Researcher: The target is the Ni(II)/Co(II)-sensing transcriptional repressor DmeR: MSHTTLQKKKLVARVSRLKGQMEAVERALEAERPCGEILQLLASVRGALTGLTGEVLDDHLREHVLNAVDDAARAEAVEEISEVLRTYIR

The starting nanobody, numbered sequentially along its chain, is: EVQLVESGGGLVQPGGSLTLSCAASGFISSIADGAWYRQAPGKKRELVAGVYLFDVTNYMDSVKGRFTISRDNAKNSVYLQMNSLRAEDTAVYYCAATFFDNLEDRYWGQGTLVTVSS

Computed backbone of the complex, before any changes:
């Protein structure tokens, strides 16, 4: 089993969790649950999304920086990651 | 360290029932959400059931009405009650859980085998 295939399964499982959590948000809104409960659900969604983003960034670092084919490819990958970080963290 | 341990798997006849348990140790906080996945040989791992904050649940279509997911935060456990079992339910079942002290990461058990056969 290749590393890419195993990592894809892990990422898809993280997405599966997010889909279930968003279904919970939708049901809570339809049931007119208290705003505090909606906000707690959204906090959990934010946590899950942060975890997914971190794993994707880690994969990108390992695949395209650590294991880059040459220094030019490595420099390009670093710039891509830098741009993503500026969007998320500033 | 942190561990999720599944139990309750085994061999059962079609139409039978099993209760899967998933117990967490090594945490001081409660379960925020939990899920059961399954994987049969040669198939993709698929979500069977999830339980989320405020006891909201979801199920894959083929198990609705037959399976019930629940959690017990006092015991830091997630359960899957499986009734009316069919041959196509044969798979390795994996527990997954997220805890309030780290909403970003999910923990996984090692899996428990369920075999439904005459």
């Amino acid at each position: 089993m290749s590393h890419t295939t195993l990592q894809k399964k892990k990422l898809v499982a993280r997405v599966s969790r997010l889909k279930g959590q968003m279904e919970a948000v939708e049901r809570a809104l339809e049931a007119e649950r208290p705003c505090g409960e909606i906000l707690q659900l959204l906090a959990s969604v934010r946590g899950a999304l942060t975890g997914l983003t971190g794993e994707v960034l880690d994969d990108h670092l390992r695949e395209h920086v650590l294991n880059a084919v040459d220094d030019a490819a490595r420099a390009e990958a670093v710039e891509e990651i830098s741009e993503v970080l500026r969007t998320y963290i500033r | 360290e942190v561990q999720l341990v599944e139990s309750g798997g085994g061999l059962v006849q079609p139409g039978g029932s099993l209760t899967l348990s998933c117990a967490a140790s090594g945490f001081i906080s409660s379960i925020a959400d939990g899920a059961w996945y399954r994987q049969a040989p040669g198939k993709k791992r698929e979500l069977v059931a999830g339980v989320y904050l405020f006891d909201v649940t979801n199920y894959m279509d083929s198990v609705k009405g037959r399976f019930t997911i629940s959690r017990d935060n006092a015991k830091n456990s997630v359960y899957l009650q499986m009734n009316s079992l069919r041959a196509e339910d044969t798979a390795v079942y994996y527990c997954a859980a997220t805890f309030f002290d780290n909403l970003e990461d999910r923990y996984w058990g090692q899996g428990t085998l369920v075999t439904v056969s005459s």

Modeller: All the structures and binding effects here are predicted by computation, and none is measured in a laboratory.

Researcher: What happens to affinity when Y52->D is introduced into the binder's CDR2?

Modeller: Predicted affinity falls sharply. Y52 lies against target G20, Q21 and A24, and with aspartate there is no reliable bound model. A short, charged group probably cannot cover this helical patch as the ring does.

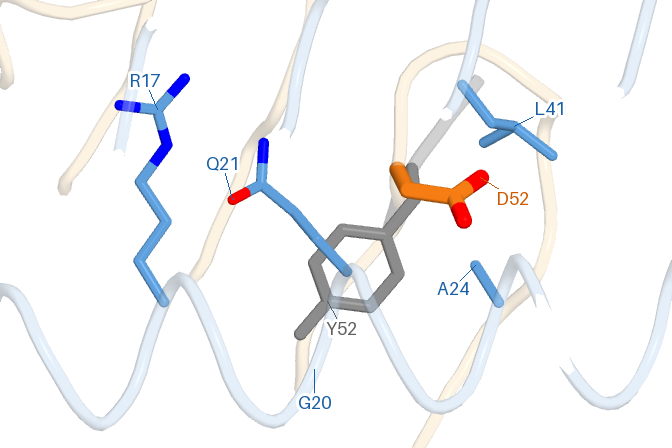
Y52->D overlaid on the earlier pose near target G20, Q21 and A24, with the old side chain gray, the new one orange and target residues blue. Dashes in these pictures mark polar contacts in a single prediction; some don't hold up in repeat predictions, and the text doesn't count them.

Researcher: Summarise the consequence of L53->P, next along the loop.

Modeller: Greatly reduced binding is predicted. Leucine contacts target L41, whereas the proline candidate cannot be placed with confidence. Proline may distort CDR2 as well as removing that hydrophobic contact.

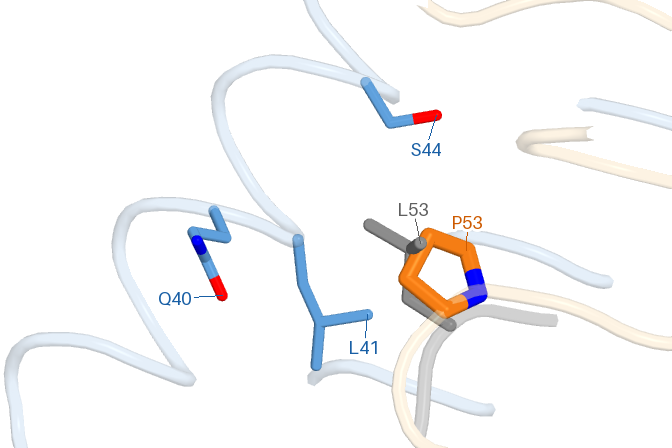
L53->P beside target Q40, L41 and S44.

Researcher: Would E104->Y in CDR3 make binding worse or better?

Modeller: Far worse, as modelled. E104 rests against target G47 and T50, and its backbone hydrogen-bonds to target R14. Tyrosine yields no convincing complex, perhaps because the ring lacks room against that helix.

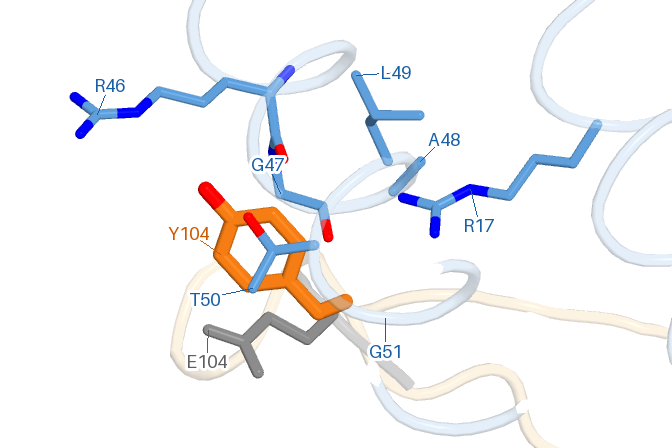
E104->Y overlaid on the earlier pose near target G47, T50 and G51.

Researcher: Estimate whether L53->Q improves, impairs or maintains binding.

Modeller: It is expected to improve it. In place of leucine's contact with target L41, glutamine lies against target Q40 and hydrogen-bonds to that residue's backbone and to S44. Its amide seems to suit polar groups that leucine cannot bond with. This becomes the best design so far.

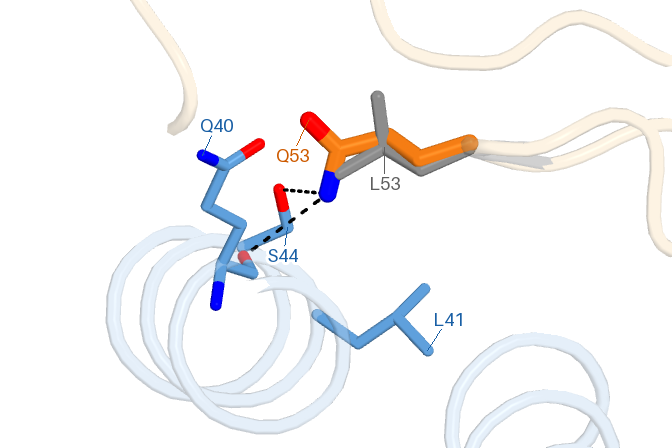
L53->Q beside target Q40, L41 and S44.

Researcher: What happens to affinity if D33->Q is added in CDR1?

Modeller: Computed affinity drops steeply. D33 forms a salt bridge with target R17, which neutral glutamine cannot do, and no dependable binding arrangement emerges. The negative charge, the shorter length or both may matter.

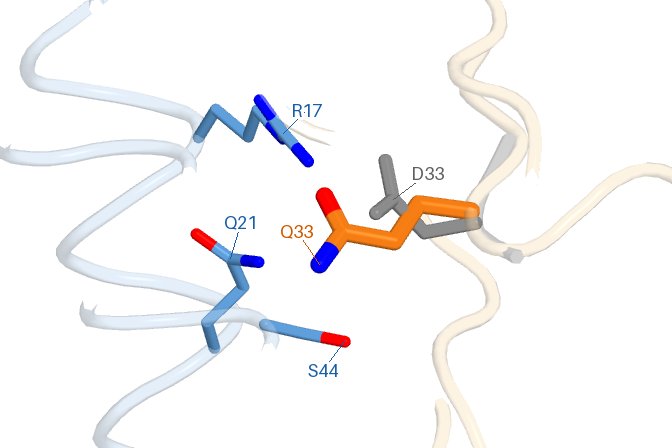
D33->Q overlaid on the earlier pose near target R17, Q21 and S44.

Researcher: Sum up the effect of Q53->N in CDR2.

Modeller: Reduced binding is predicted. Asparagine hydrogen-bonds to target Q40 but lacks glutamine's bonds to the Q40 backbone and S44. Being one carbon shorter, it probably cannot span both, so the binder keeps Q53.

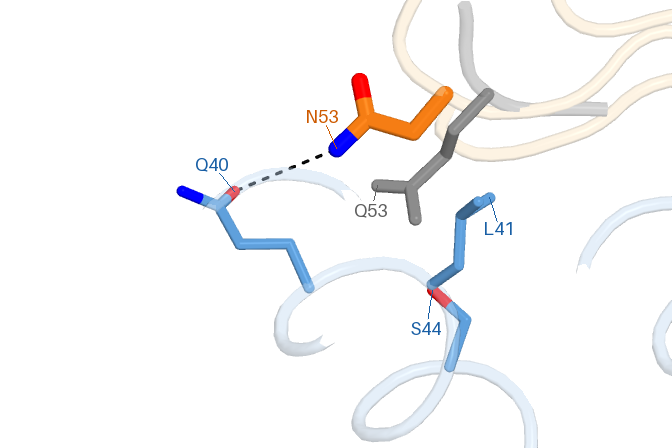
Q53->N beside target Q40, L41 and S44.

Researcher: Hypothetically, is binding worse or better with R106->G in CDR3?

Modeller: Neither, by prediction. R106 lies against target R17, placing two positive charges together, while glycine only grazes it. Binder D33 trades its R17 salt bridge for a hydrogen bond to target Q21, binder L103 gains a backbone bond to target A48, and binder Y37 loses its bond to target S16. Gains and losses may cancel, and R106 stays.

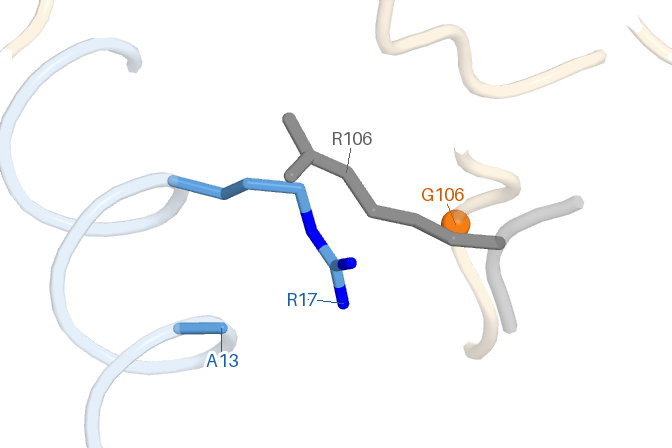
R106->G beside target A13 and R17.

Researcher: Estimate the effect of L103->Y, also in CDR3.

Modeller: It likely impairs binding, according to the model. The backbone hydrogen bond to target R17 survives, and the ring adds contact with target A43, S44 and G47. However, binder Q53 loses its bond to the target Q40 backbone, and binder D105 its salt bridge with target R14. Those losses may outweigh the added packing.

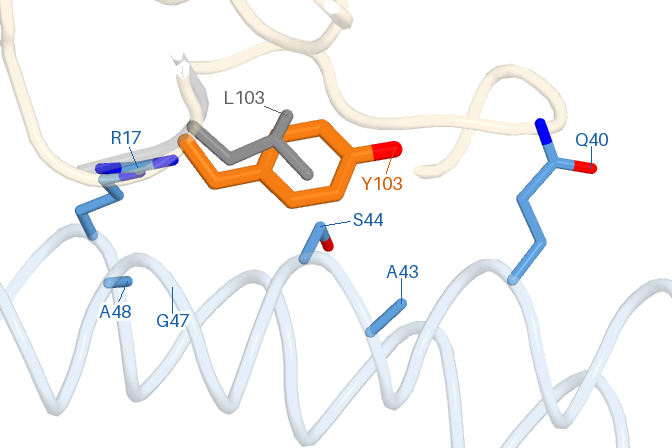
L103->Y among target R17, A43, S44 and G47.

Researcher: How does affinity respond to T98->Q in CDR3?

Modeller: Predicted affinity falls a long way. Threonine sits against target R17, and the glutamine candidate has no trustworthy placement. The longer side chain may crowd that arginine.

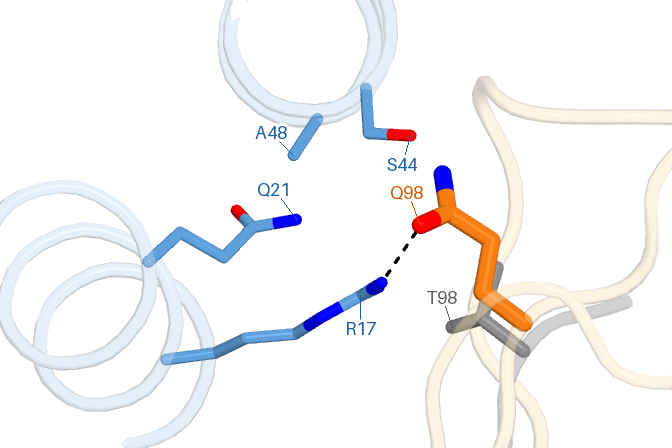
T98->Q near target R17, Q21, S44 and A48.

Researcher: Summarise what F54->R in CDR2 does.

Modeller: Much weaker binding is expected. F54 nestles against target E37, Q40 and L41. Arginine could in principle pair with E37, yet no credible complex results, suggesting that this patch prefers a hydrophobic ring.

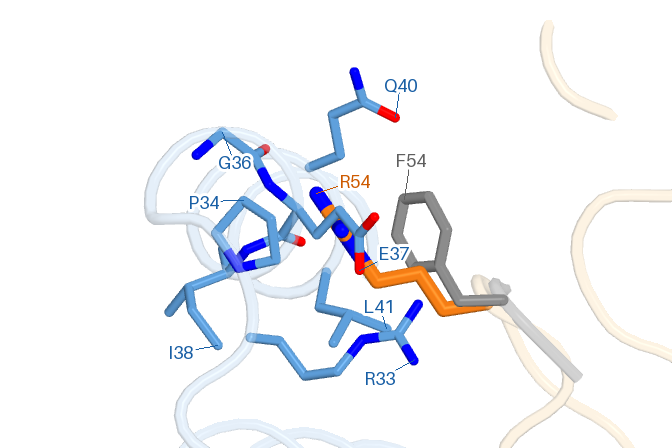
F54->R overlaid on the earlier pose near target E37, Q40 and L41.

Researcher: Would V56->Y in CDR2 make binding worse or better?

Modeller: Far better, in the prediction. Valine touches only target A24, while tyrosine also reaches R27, A28 and L41 and hydrogen-bonds to E37. The ring appears to fill space between target helices, with its hydroxyl anchoring the tip.

Binder framework residue Y37 also gains contact with target A13 and a bond to its backbone, although binder Y52 loses contact with target A24 and binder D105 loses its salt bridge to target R14. With Q53 and Y56, this is the best design so far.

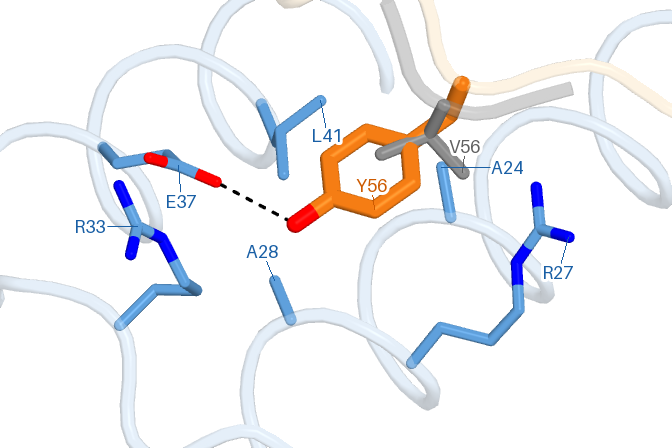
V56->Y among target A24, R27, A28, E37 and L41.

Researcher: Is T98->E likely to improve, impair or maintain binding?

Modeller: It is predicted to impair it. Threonine's hydrogen bond to target R17 becomes a salt bridge, and binder D33 gains a bond to target Q21, but binder Y37 loses its bond to target S16. The favorable charge may only partly offset the extra bulk.

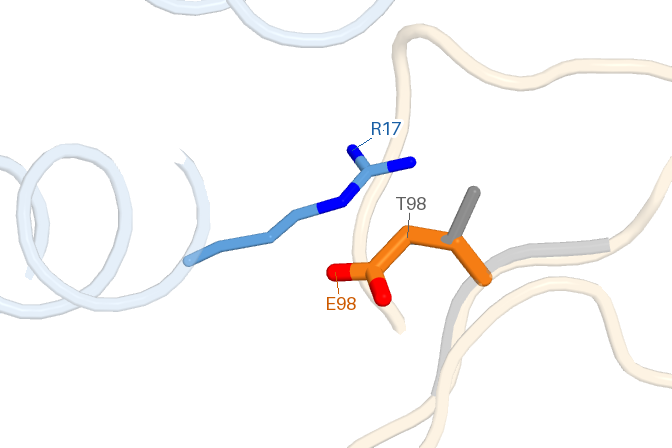
T98->E beside target R17.

Researcher: What happens to affinity with T57->P in CDR2?

Modeller: Modelled affinity holds steady. Both residues hydrogen-bond to target R27 through the backbone, which may explain the tolerance. Binder Y56 loses contact with target L41 and binder T98 its bond to target R17, at no evident cost. T57 is retained.

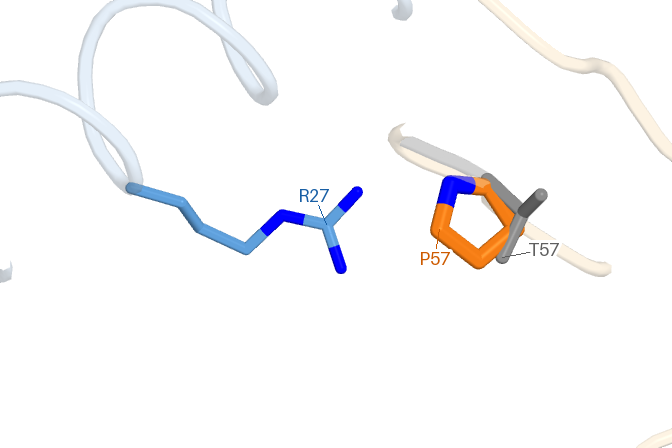
T57->P beside target R27.

Researcher: Summarise the consequence of T98->I.

Modeller: Sharply reduced binding is predicted. Isoleucine loses threonine's hydrogen bond to target R17 and only brushes R17 and Q21. Binder D33 and A35 gain contacts with R17, but binder L103 and R106 lose theirs, and Y37 loses its bond to target S16. The larger side chain seems to disturb the fit around the arginine.

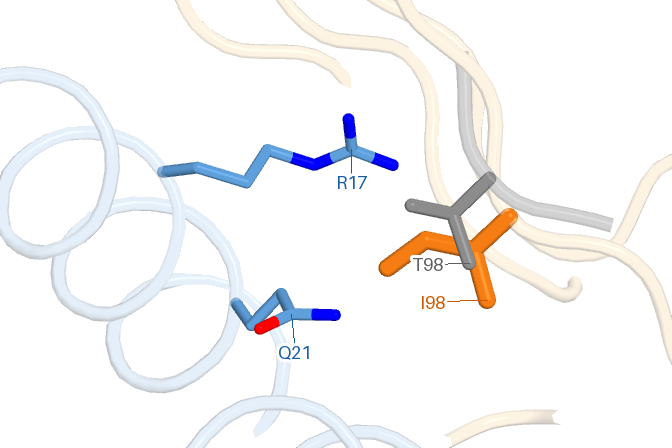
T98->I beside target R17 and Q21.

Researcher: Hypothetically, would E104->G bind worse or better?

Modeller: Neither, as computed. Glycine gives up contact with target G47 and T50 but keeps the backbone bond to target R14. The glutamate side chain therefore looks dispensable, though the mutation is not carried forward.

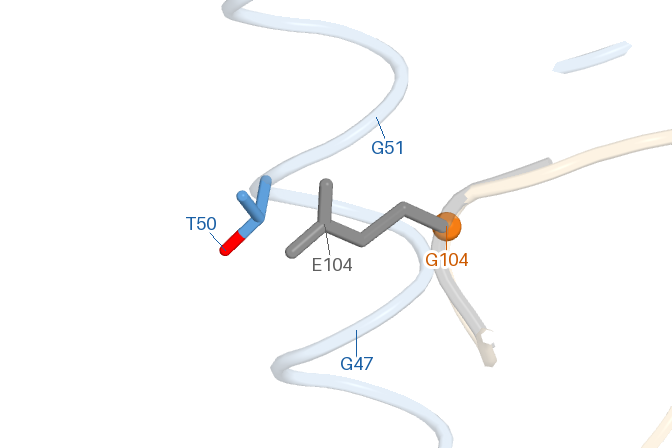
E104->G near target G47, T50 and G51.

Researcher: Estimate how T98->A affects binding.

Modeller: It is expected to improve it. Alanine gives up the hydrogen bond to target R17 and hardly meets that residue, but binder D105 regains its salt bridge with target R14, and binder R106 bonds to the target A13 backbone. Since glutamine, glutamate and isoleucine all fare worse than threonine, a small residue probably lets CDR3 settle more favorably. A98 joins the best design so far.

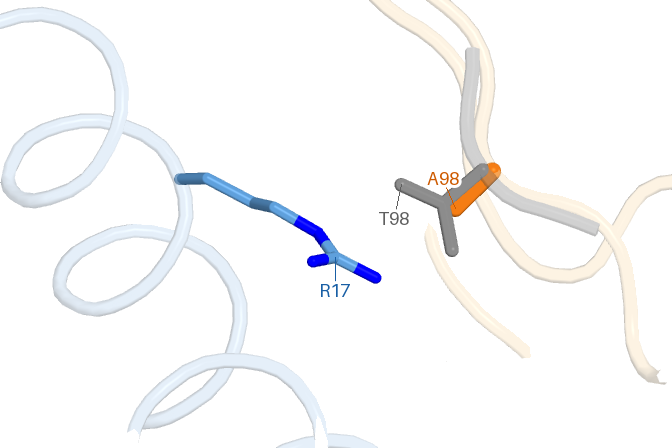
T98->A beside target R17.

Researcher: What does T57->V do to affinity?

Modeller: Predicted affinity stays about level. The backbone bond to target R27 persists, and binder framework residue L47 gains contact with target S16. As with proline, the side chain seems to matter little, and T57 stays.

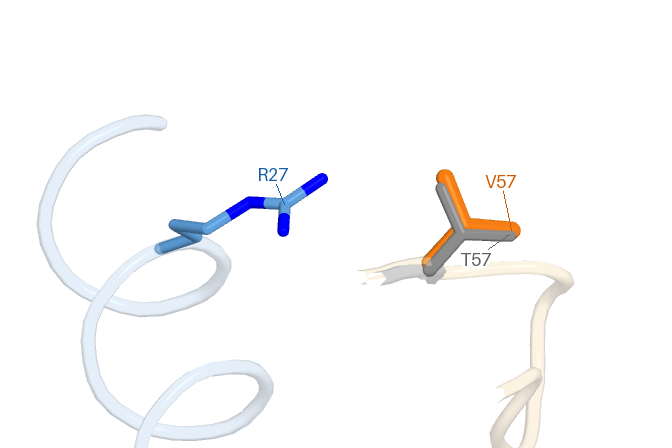
T57->V beside target R27.

Researcher: Sum up the effect of R106->D.

Modeller: Reduced binding is predicted. Aspartate replaces the like-charge contact with a salt bridge to target R17 but loses the bond to the target A13 backbone. Binder D33 and Q39 gain hydrogen bonds to target Q21 and K9 respectively, while binder Y37 and D105 lose their links to target S16 and R14. The losses apparently dominate, so R106 remains.

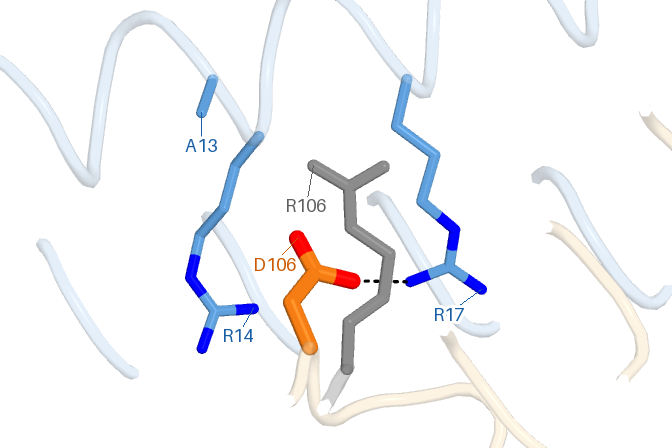
R106->D near target A13, R14 and R17.

Researcher: Which candidate is best overall?

Modeller: The one combining L53->Q, V56->Y and T98->A, which has a confidently modelled interface and is predicted to bind far better than the start: EVQLVESGGGLVQPGGSLTLSCAASGFISSIADGAWYRQAPGKKRELVAGVYQFDYTNYMDSVKGRFTISRDNAKNSVYLQMNSLRAEDTAVYYCAAAFFDNLEDRYWGQGTLVTVSS

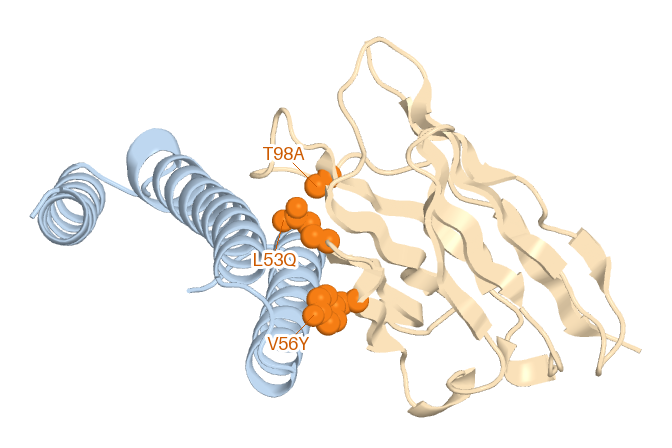
The whole final complex, with the target pale blue, the binder pale orange and the side chains from L53->Q, V56->Y and T98->A as orange spheres.

Researcher: What does DmeR want from a binder?

Modeller: In CDR2, the predictions favor aromatic rings at 52, 54 and 56 against the target's helices, and glutamine at 53, long enough to reach target Q40 and S44. Around target R17, they favor aspartate at binder position 33 and a small residue at 98. Binder positions 57, 103 and 104 bond through their backbones, and 57 tolerates both proline and valine.

They disfavor replacing the rings at 52 and 54 with charged residues, proline at 53, larger side chains at 98, and tyrosine at 103 or 104. Acids at 98 or 106 pair with target R17 yet lower predicted binding, so a new salt bridge has to be weighed against the contacts lost around it.